Recognition of a bacterial Knr4/Smi1-like protein by a nanobody

The target is a bacterial Knr4/Smi1-like domain-containing protein: MVFRKSVVVLARHLCRALCEEIIVKNIEDYIGGKLPSSYKQFLESHNERPQNDVVVLYLIDELIERNKTYETTKYAPGYINIGDDSGGSAFLLKLGENDPPVHVVGHGSMDPKYMELVSDSFIEWLKSGCKYDQ

The starting binder is a nanobody: DVQLQESGGGSVQAGGSLTLSCTASGLDVDKNWMGWYRQAPGKERELIATIFNDLPPIYKDSVQGRFIITRDNTGDNTKSTVTLQMNRLKPEDTAVYYCNTFDRDRGKDTWGQGTRVTVSS

This is the structural model for those sequences.
């Protein structure tokens, strides 16, 4: 008996959804908090990335490694680093809120004292095309 | 062009409920956020609840668990109605509520004219 290709495609789709759920849980366990609902939905959408020449948002499977590299849990506890501008700035979201503000900070410090507000809402920032001036 | 028609609103006592409705036409449902913003006197307009396409809704923390947004798309994918059921209303919920659509591909907002909600003690 030969499995039909449509059955294989459906099985891969379900497996991918389950894998993403596990990946999100692993990220939350590593970072020590709940991802914002708006950010989790963005990560799970896969084809919802804004077109932007400056800001690069990390893929879901890069998040743990990127946050390890910049030591987010040490220097900015309660936040997650979601991307950078390839010019030394990191973008942060506060954990535990549904749709938190977006902040930016220099990679060299990652210190909450030096965070600057970029947008009052992650959704609003996405709608702007992840606009970042200055 | 997207057209919006809002309805609902009014005055209630604290603890009461109200329902707001917004129908958008001339949109591509697959490419659109729809939702509600509010603006209290002397404050900036804030997003309180939104739905992209048929994905799960996202709520501002201050309304989570009290407000319920639902979206009903008509069969030709060019018309959408969102309903905001507001429960356990507090005086702090007093504001003008605006329906909004946002076309992701065009980067374009469309705003309703606003609906006053007043919650008295």
């Amino acid at each position: 008996m030969v499995f039909r290709k449509s059955v294989v495609v459906l099985a891969r789709h379900l497996c991918r959804a389950l894998c993403e759920e596990i990946i999100v849980k692993n990220i939350e366990d590593y970072i020590g908090g709940k991802l914002p609902s708006s950010y989790k939905q963005f990560l799970e959408s896969h084809n919802e990335r804004p077109q932007n020449d400056v800001v690069v948002l990390y893929l879901i499977d890069e998040l743990i490694e990127r946050n390890k590299t910049y030591e987010t849990t040490k220097y900015a506890p309660g936040y997650i680093n979601i991307g950078d501008d390839s010019g030394g700035s990191a973008f942060l979201l506060k954990l535990g809120e549904n749709d938190p503000p977006v902040h930016v900070v220099g990679h060299g410090s990652m210190d909450p004292k030096y965070m600057e507000l970029v947008s009052d809402s992650f959704i609003e920032w996405l709608k702007s095309g992840c606009k970042y001036d200055q | 062009d997207v057209q919006l028609q809002e309805s609902g609103g009014g005055s209630v006592q604290a603890g009461g409920s109200l329902t707001l409705s917004c129908t958008a036409s001339g949109l591509d449902v697959d490419k659109n956020w729809m939702g509600w913003y509010r603006q209290a006197p002397g404050k900036e307009r804030e997003l309180i609840a939104t739905i992209f396409n048929d994905l799960p809704p996202i709520y501002k923390d201050s309304v989570q668990g009290r407000f319920i947004i639902t979206r009903d798309n008509t069969g030709d994918n060019t018309k959408s109605t969102v309903t905001l059921q507001m429960n356990r209303l507090k005086p702090e919920d007093t504001a003008v509520y605006y329906c909004n659509t946002f076309d992701r591909d065009r980067g374009k907002d469309t705003w309703g004219q606003g609906t006053r909600v007043t919650v008295s003690s």

Every structure here is computed, and every effect on binding comes from scoring a predicted interface, with nothing measured. Residues are numbered sequentially along each chain, without an antibody scheme.

The site combines the target's helical residues S38, Q41, I123, E124 and K127 with loop residues including E48, E97 and N98. The binder's CDR2 loop lies against target Q41, while CDR1 and CDR3 meet K127. Its framework also takes part: Y37 hydrogen-bonds to target E124 and K127, and D61 and Q64 to target N98.

Round 1 tests R104→A in the binder's CDR3, removing a salt bridge to target E48. The variant scores far below the starting design. It cannot be placed reliably on the target, which suggests that this position needs more side chain than a methyl group.

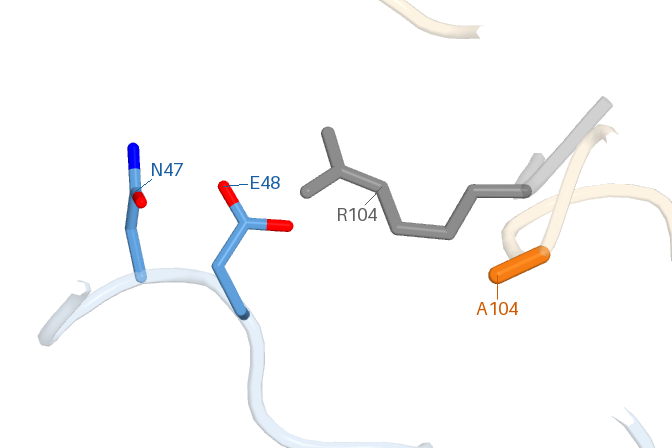
R104→A overlaid on the earlier pose, with the old side chain gray, the new one orange, and target N47 and E48 blue. In every panel, a dashed line is a polar contact in that particular model; the text follows the consensus of the predictions, so the two can differ.

Round 2 makes P56→Y in CDR2, where the proline's backbone hydrogen-bonds to target Q41. The mutation is predicted to weaken binding greatly. No dependable binding mode emerges, perhaps because a large ring crowds the backbone's approach to Q41.

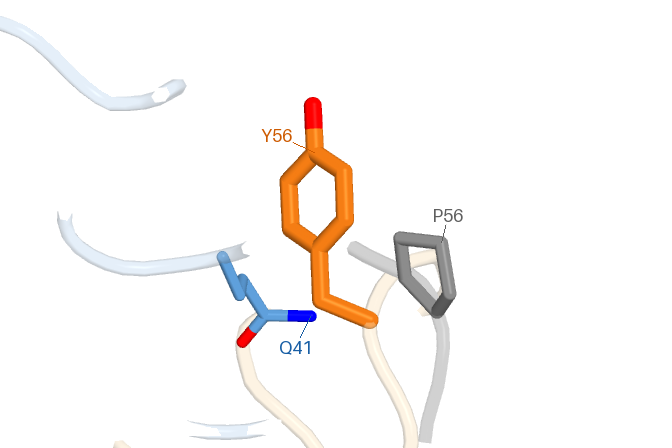
P56→Y on the earlier pose, beside target Q41.

In round 3, F102→M replaces a CDR3 ring that rests against target K127. It comes out far behind in the prediction, with its placement uncertain. A flexible methionine may cover the lysine's hydrocarbon stem less well than a flat ring.

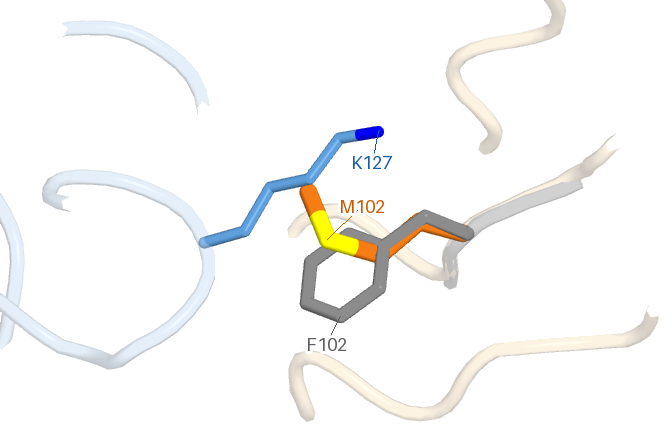
F102→M on the earlier pose, with target K127.

Round 4 introduces T50→K at a CDR2 residue that only grazes target I123. The variant underperforms badly in silico and has no clear orientation on the target. A long, positive side chain is probably hard to fit near the target's nonpolar I123 and positive K127.

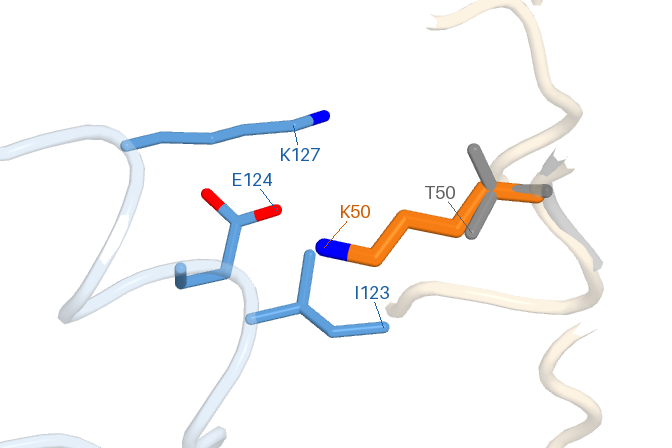
T50→K on the earlier pose, near target I123, E124 and K127.

Round 5, L55→I, alters a CDR2 leucine that lies against target Q41. It scores far below the starting design, and the complex is poorly defined. The two residues are isomers, so the likely difficulty is isoleucine's branch next to the backbone.

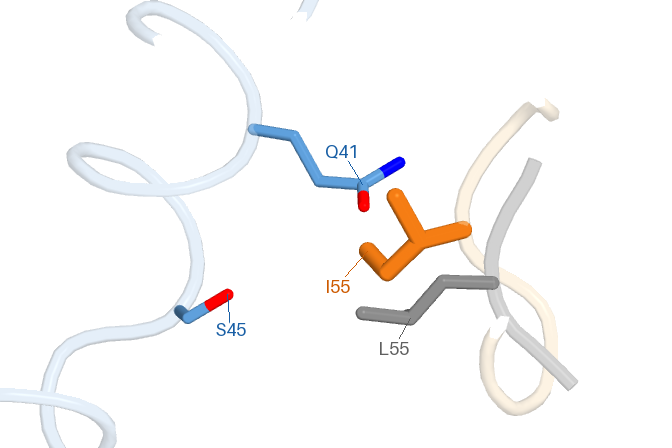
L55→I on the earlier pose, with target Q41 and S45.

Round 6 tries I58→T in CDR2, where isoleucine nestles among target S38, Q41 and I123. Predicted binding weakens sharply, and no reliable arrangement is found. The smaller, polar threonine presumably leaves this space underfilled.

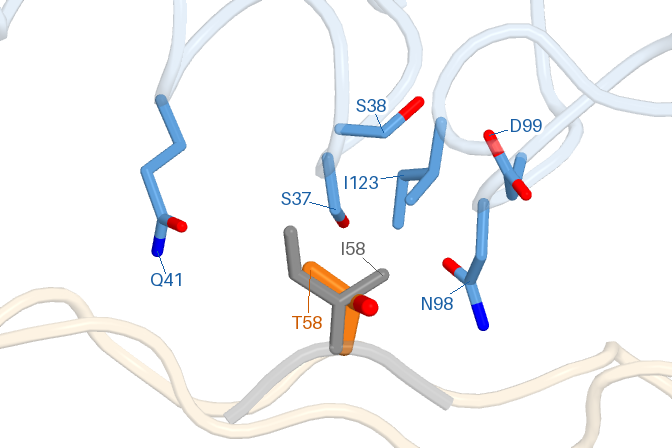
I58→T on the earlier pose, among target residues including S38, Q41 and I123.

Round 7 returns to the arginine paired with target E48, making R104→Y. The variant scores about level with the starting design, which remains the working design. The binder shifts, and the tyrosine settles against target F42, H46, P50 and L126. Binder W33 trades target K127 for Q41, F52 gains contact with target S45, and N100 hydrogen-bonds to target K127. Meanwhile, binder I58 leaves target I123, and Y59 loses its backbone bond to target N98. Aromatic packing in a different pose can apparently compensate for the salt bridge, an option alanine lacks.

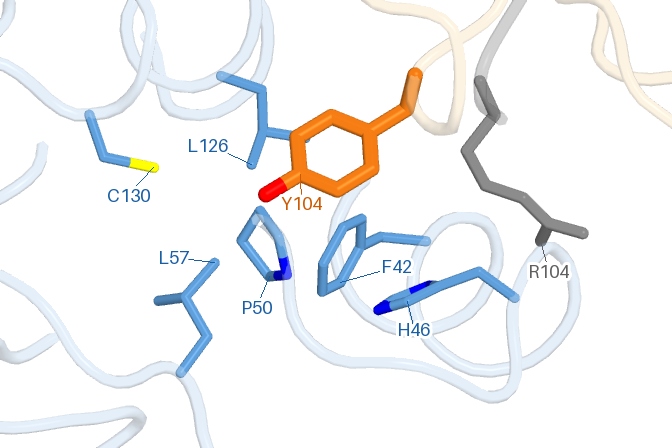
R104→Y with the old binder laid onto the new pose, near target F42, H46, P50 and L126.

In round 8, F102→Y adds a hydroxyl to the ring that contacts target K127. The variant falls far behind in the prediction. Its position on the target is unresolved, but the cost of accommodating a polar tip may be responsible.

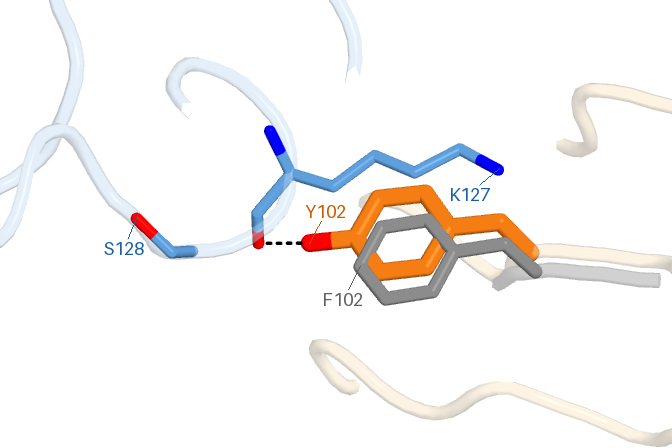
F102→Y beside target K127 and S128.

Round 9 makes P56→A at the proline whose backbone bonds to target Q41. The variant outperforms the working design in silico and replaces it. The same hydrogen bond persists, so the contacts do not explain the gain. Alanine may relax proline's backbone constraint without imposing tyrosine's bulk.

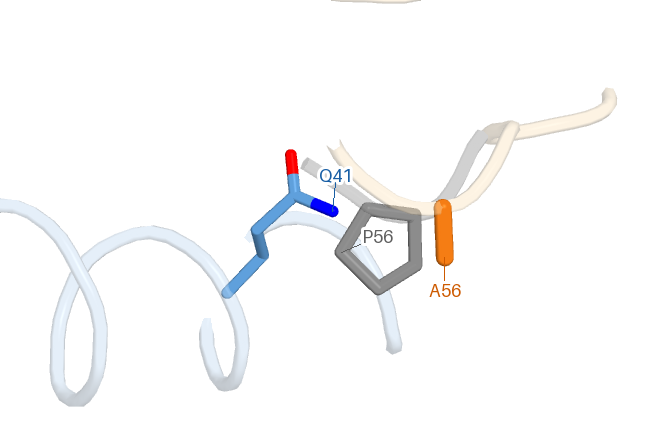
P56→A beside target Q41.

Round 10 tests K31→N at a CDR1 position with no lasting target contact. The mutation is predicted to strengthen binding and is kept alongside A56. Asparagine makes no consistent contact either, leaving the cause unclear.

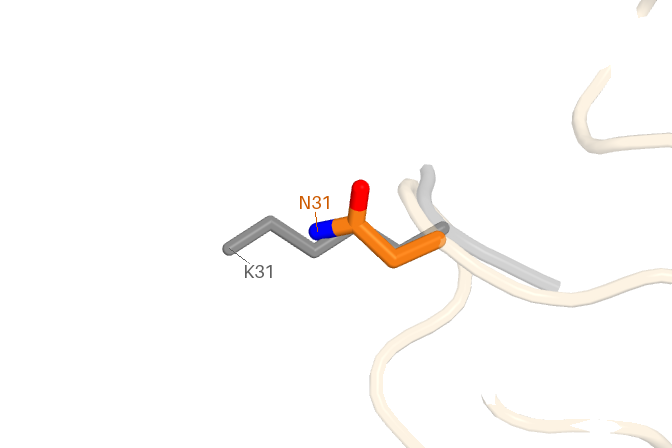
K31→N, with no target residue close enough to draw.

Round 11 introduces G107→R at a CDR3 glycine that does not engage the target. The prediction hardly changes, and glycine stays. The arginine merely brushes target Q51 and G129, probably too lightly to matter.

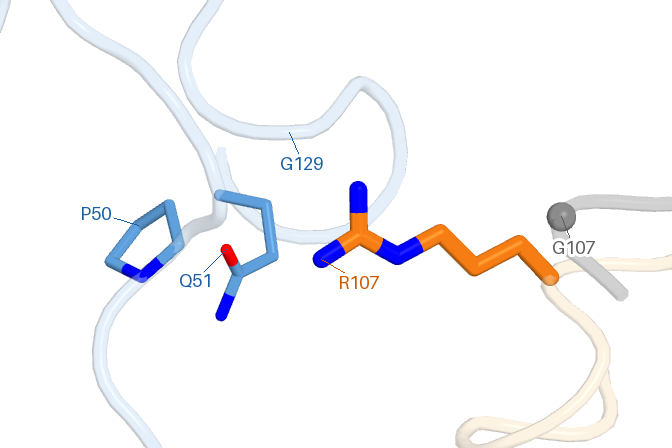
G107→R near target P50, Q51 and G129.

In round 12, N100→I replaces a CDR3 asparagine in faint contact with target K127. It scores far below the working design and yields no trustworthy pose. A branched hydrocarbon may suit the surroundings of the lysine's charged tip less well than an amide.

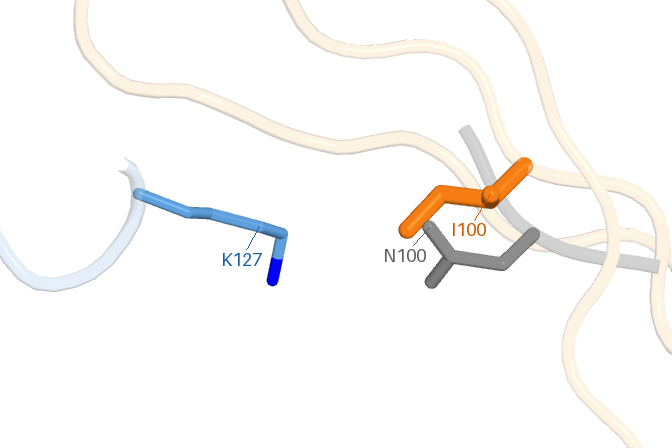
N100→I beside target K127.

Round 13 tries I58→L, at an isoleucine that now touches target S37 as well as S38, Q41 and I123. The variant underperforms by a wide margin in silico, with no settled placement. Taken with the threonine result, this suggests that the site requires a particular shape as well as nonpolar bulk.

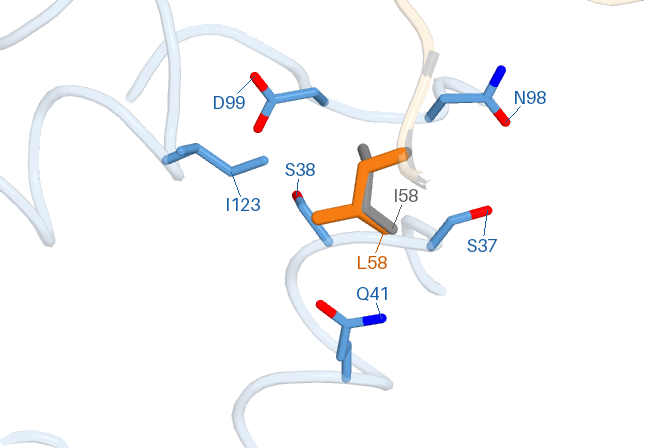
I58→L on the earlier pose, among target residues including S37, S38, Q41 and I123.

Round 14 makes L55→K at the leucine resting on target Q41. It comes out ahead in the prediction and joins N31 and A56 in the working design. Lysine keeps the contact, plausibly because its stem, like leucine and unlike isoleucine, has no branch next to the backbone. Its charge may also suit nearby target E48, although no salt bridge appears.

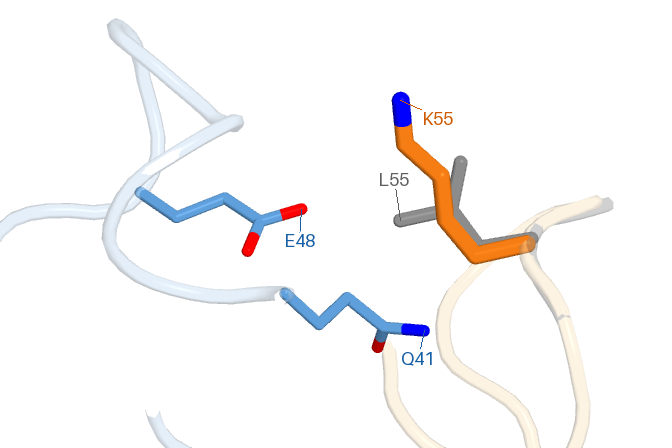
L55→K with target Q41 and E48.

Round 15 repeats G107→R on this updated design, where the glycine still has no regular partner. The two score about equally, and the mutation is not kept. Arginine now skims target K127, S128 and G129, while binder K60 gains a hydrogen bond to the backbone of target D120. These contacts seem to add little.

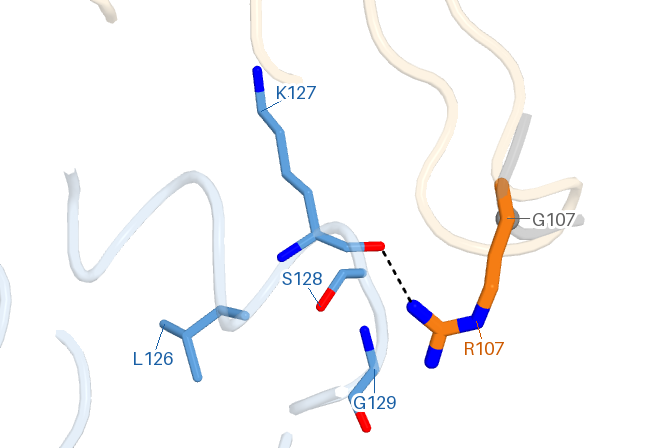
G107→R near target L126, K127, S128 and G129.

Round 16 revisits F102→Y, with the phenylalanine still against target K127. The mutation is again predicted to weaken binding greatly. This time the pose is defined: tyrosine keeps the packing and hydrogen-bonds to the backbone of K127, but binder W33 loses a contact it had acquired with target I123. Accommodating the hydroxyl may disturb neighboring packing by more than the new bond repays.

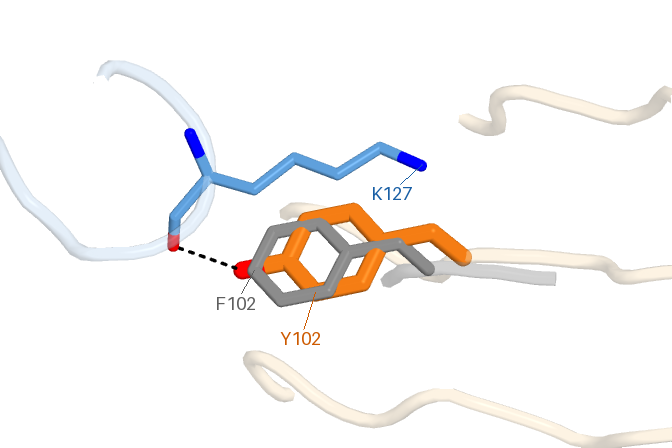
F102→Y with target K127.

Round 17 tests N53→G at a CDR2 residue without a persistent target contact. The variant ties approximately with the working design in silico and is set aside. Glycine also stays clear of the target, suggesting that this side chain matters little.

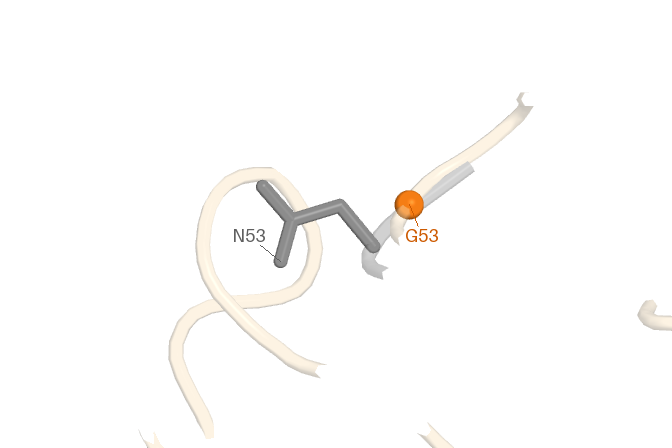
N53→G, with no target residue within drawing range.

Round 18, D109→E, lengthens a CDR3 aspartate that has no stable contact with the target. Predicted binding is essentially unchanged, and aspartate remains. The glutamate comes near the like-charged target E124, an approach that offers no attraction but seems to cost little.

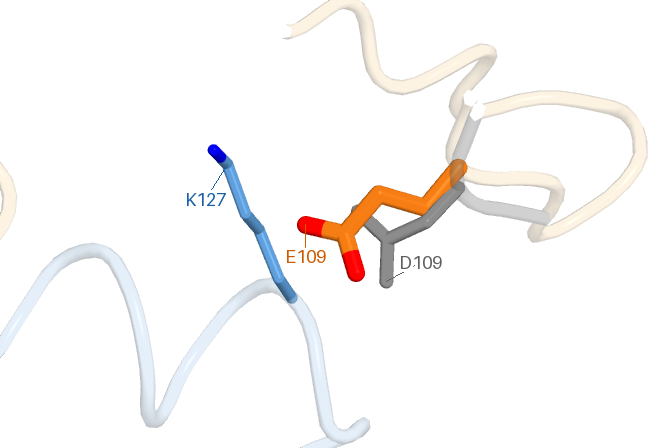
D109→E near target K127.

The best design overall carries K31→N/P56→A/L55→K and scores far above the start, with moderate confidence in its predicted interface: DVQLQESGGGSVQAGGSLTLSCTASGLDVDNNWMGWYRQAPGKERELIATIFNDKAPIYKDSVQGRFIITRDNTGDNTKSTVTLQMNRLKPEDTAVYYCNTFDRDRGKDTWGQGTRVTVSS

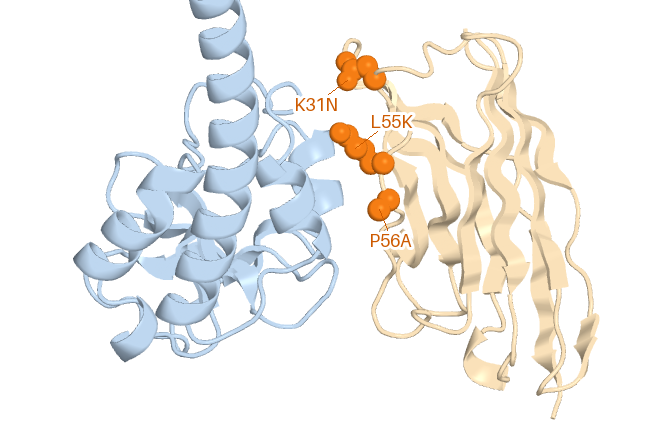
The final complex, with the target pale blue, the binder pale orange, and the side chains changed by K31→N/P56→A/L55→K as orange spheres.

The predictions favor a binder that fits closely around target Q41, I123 and K127. On the binder, this means isoleucine at 58, phenylalanine at 102, and the modest polar side chains T50 and N100. Near target Q41, they prefer a small alanine at binder position 56 and a flexible lysine at 55. Binder position 104 needs a large side chain, either tyrosine in a shifted pose or arginine, which in the final model touches target E48 without the original salt bridge. Asparagine is favored at 31 for reasons the contacts leave open. Binder W33, Y37 and L47 against the target helix bearing I123, and Y59, D61 and Q64 around target N98, complete the interface, though none was varied.

The binder changes to avoid, by the same predictions, are truncation at 104, a bulky ring at 56, isoleucine at 55 or 100, lysine at 50, and even the conservative replacements tried at 58 and 102. Glancing contacts from 107 bring no predicted gain, and an extra hydrogen bond, as at 102, does not guarantee one.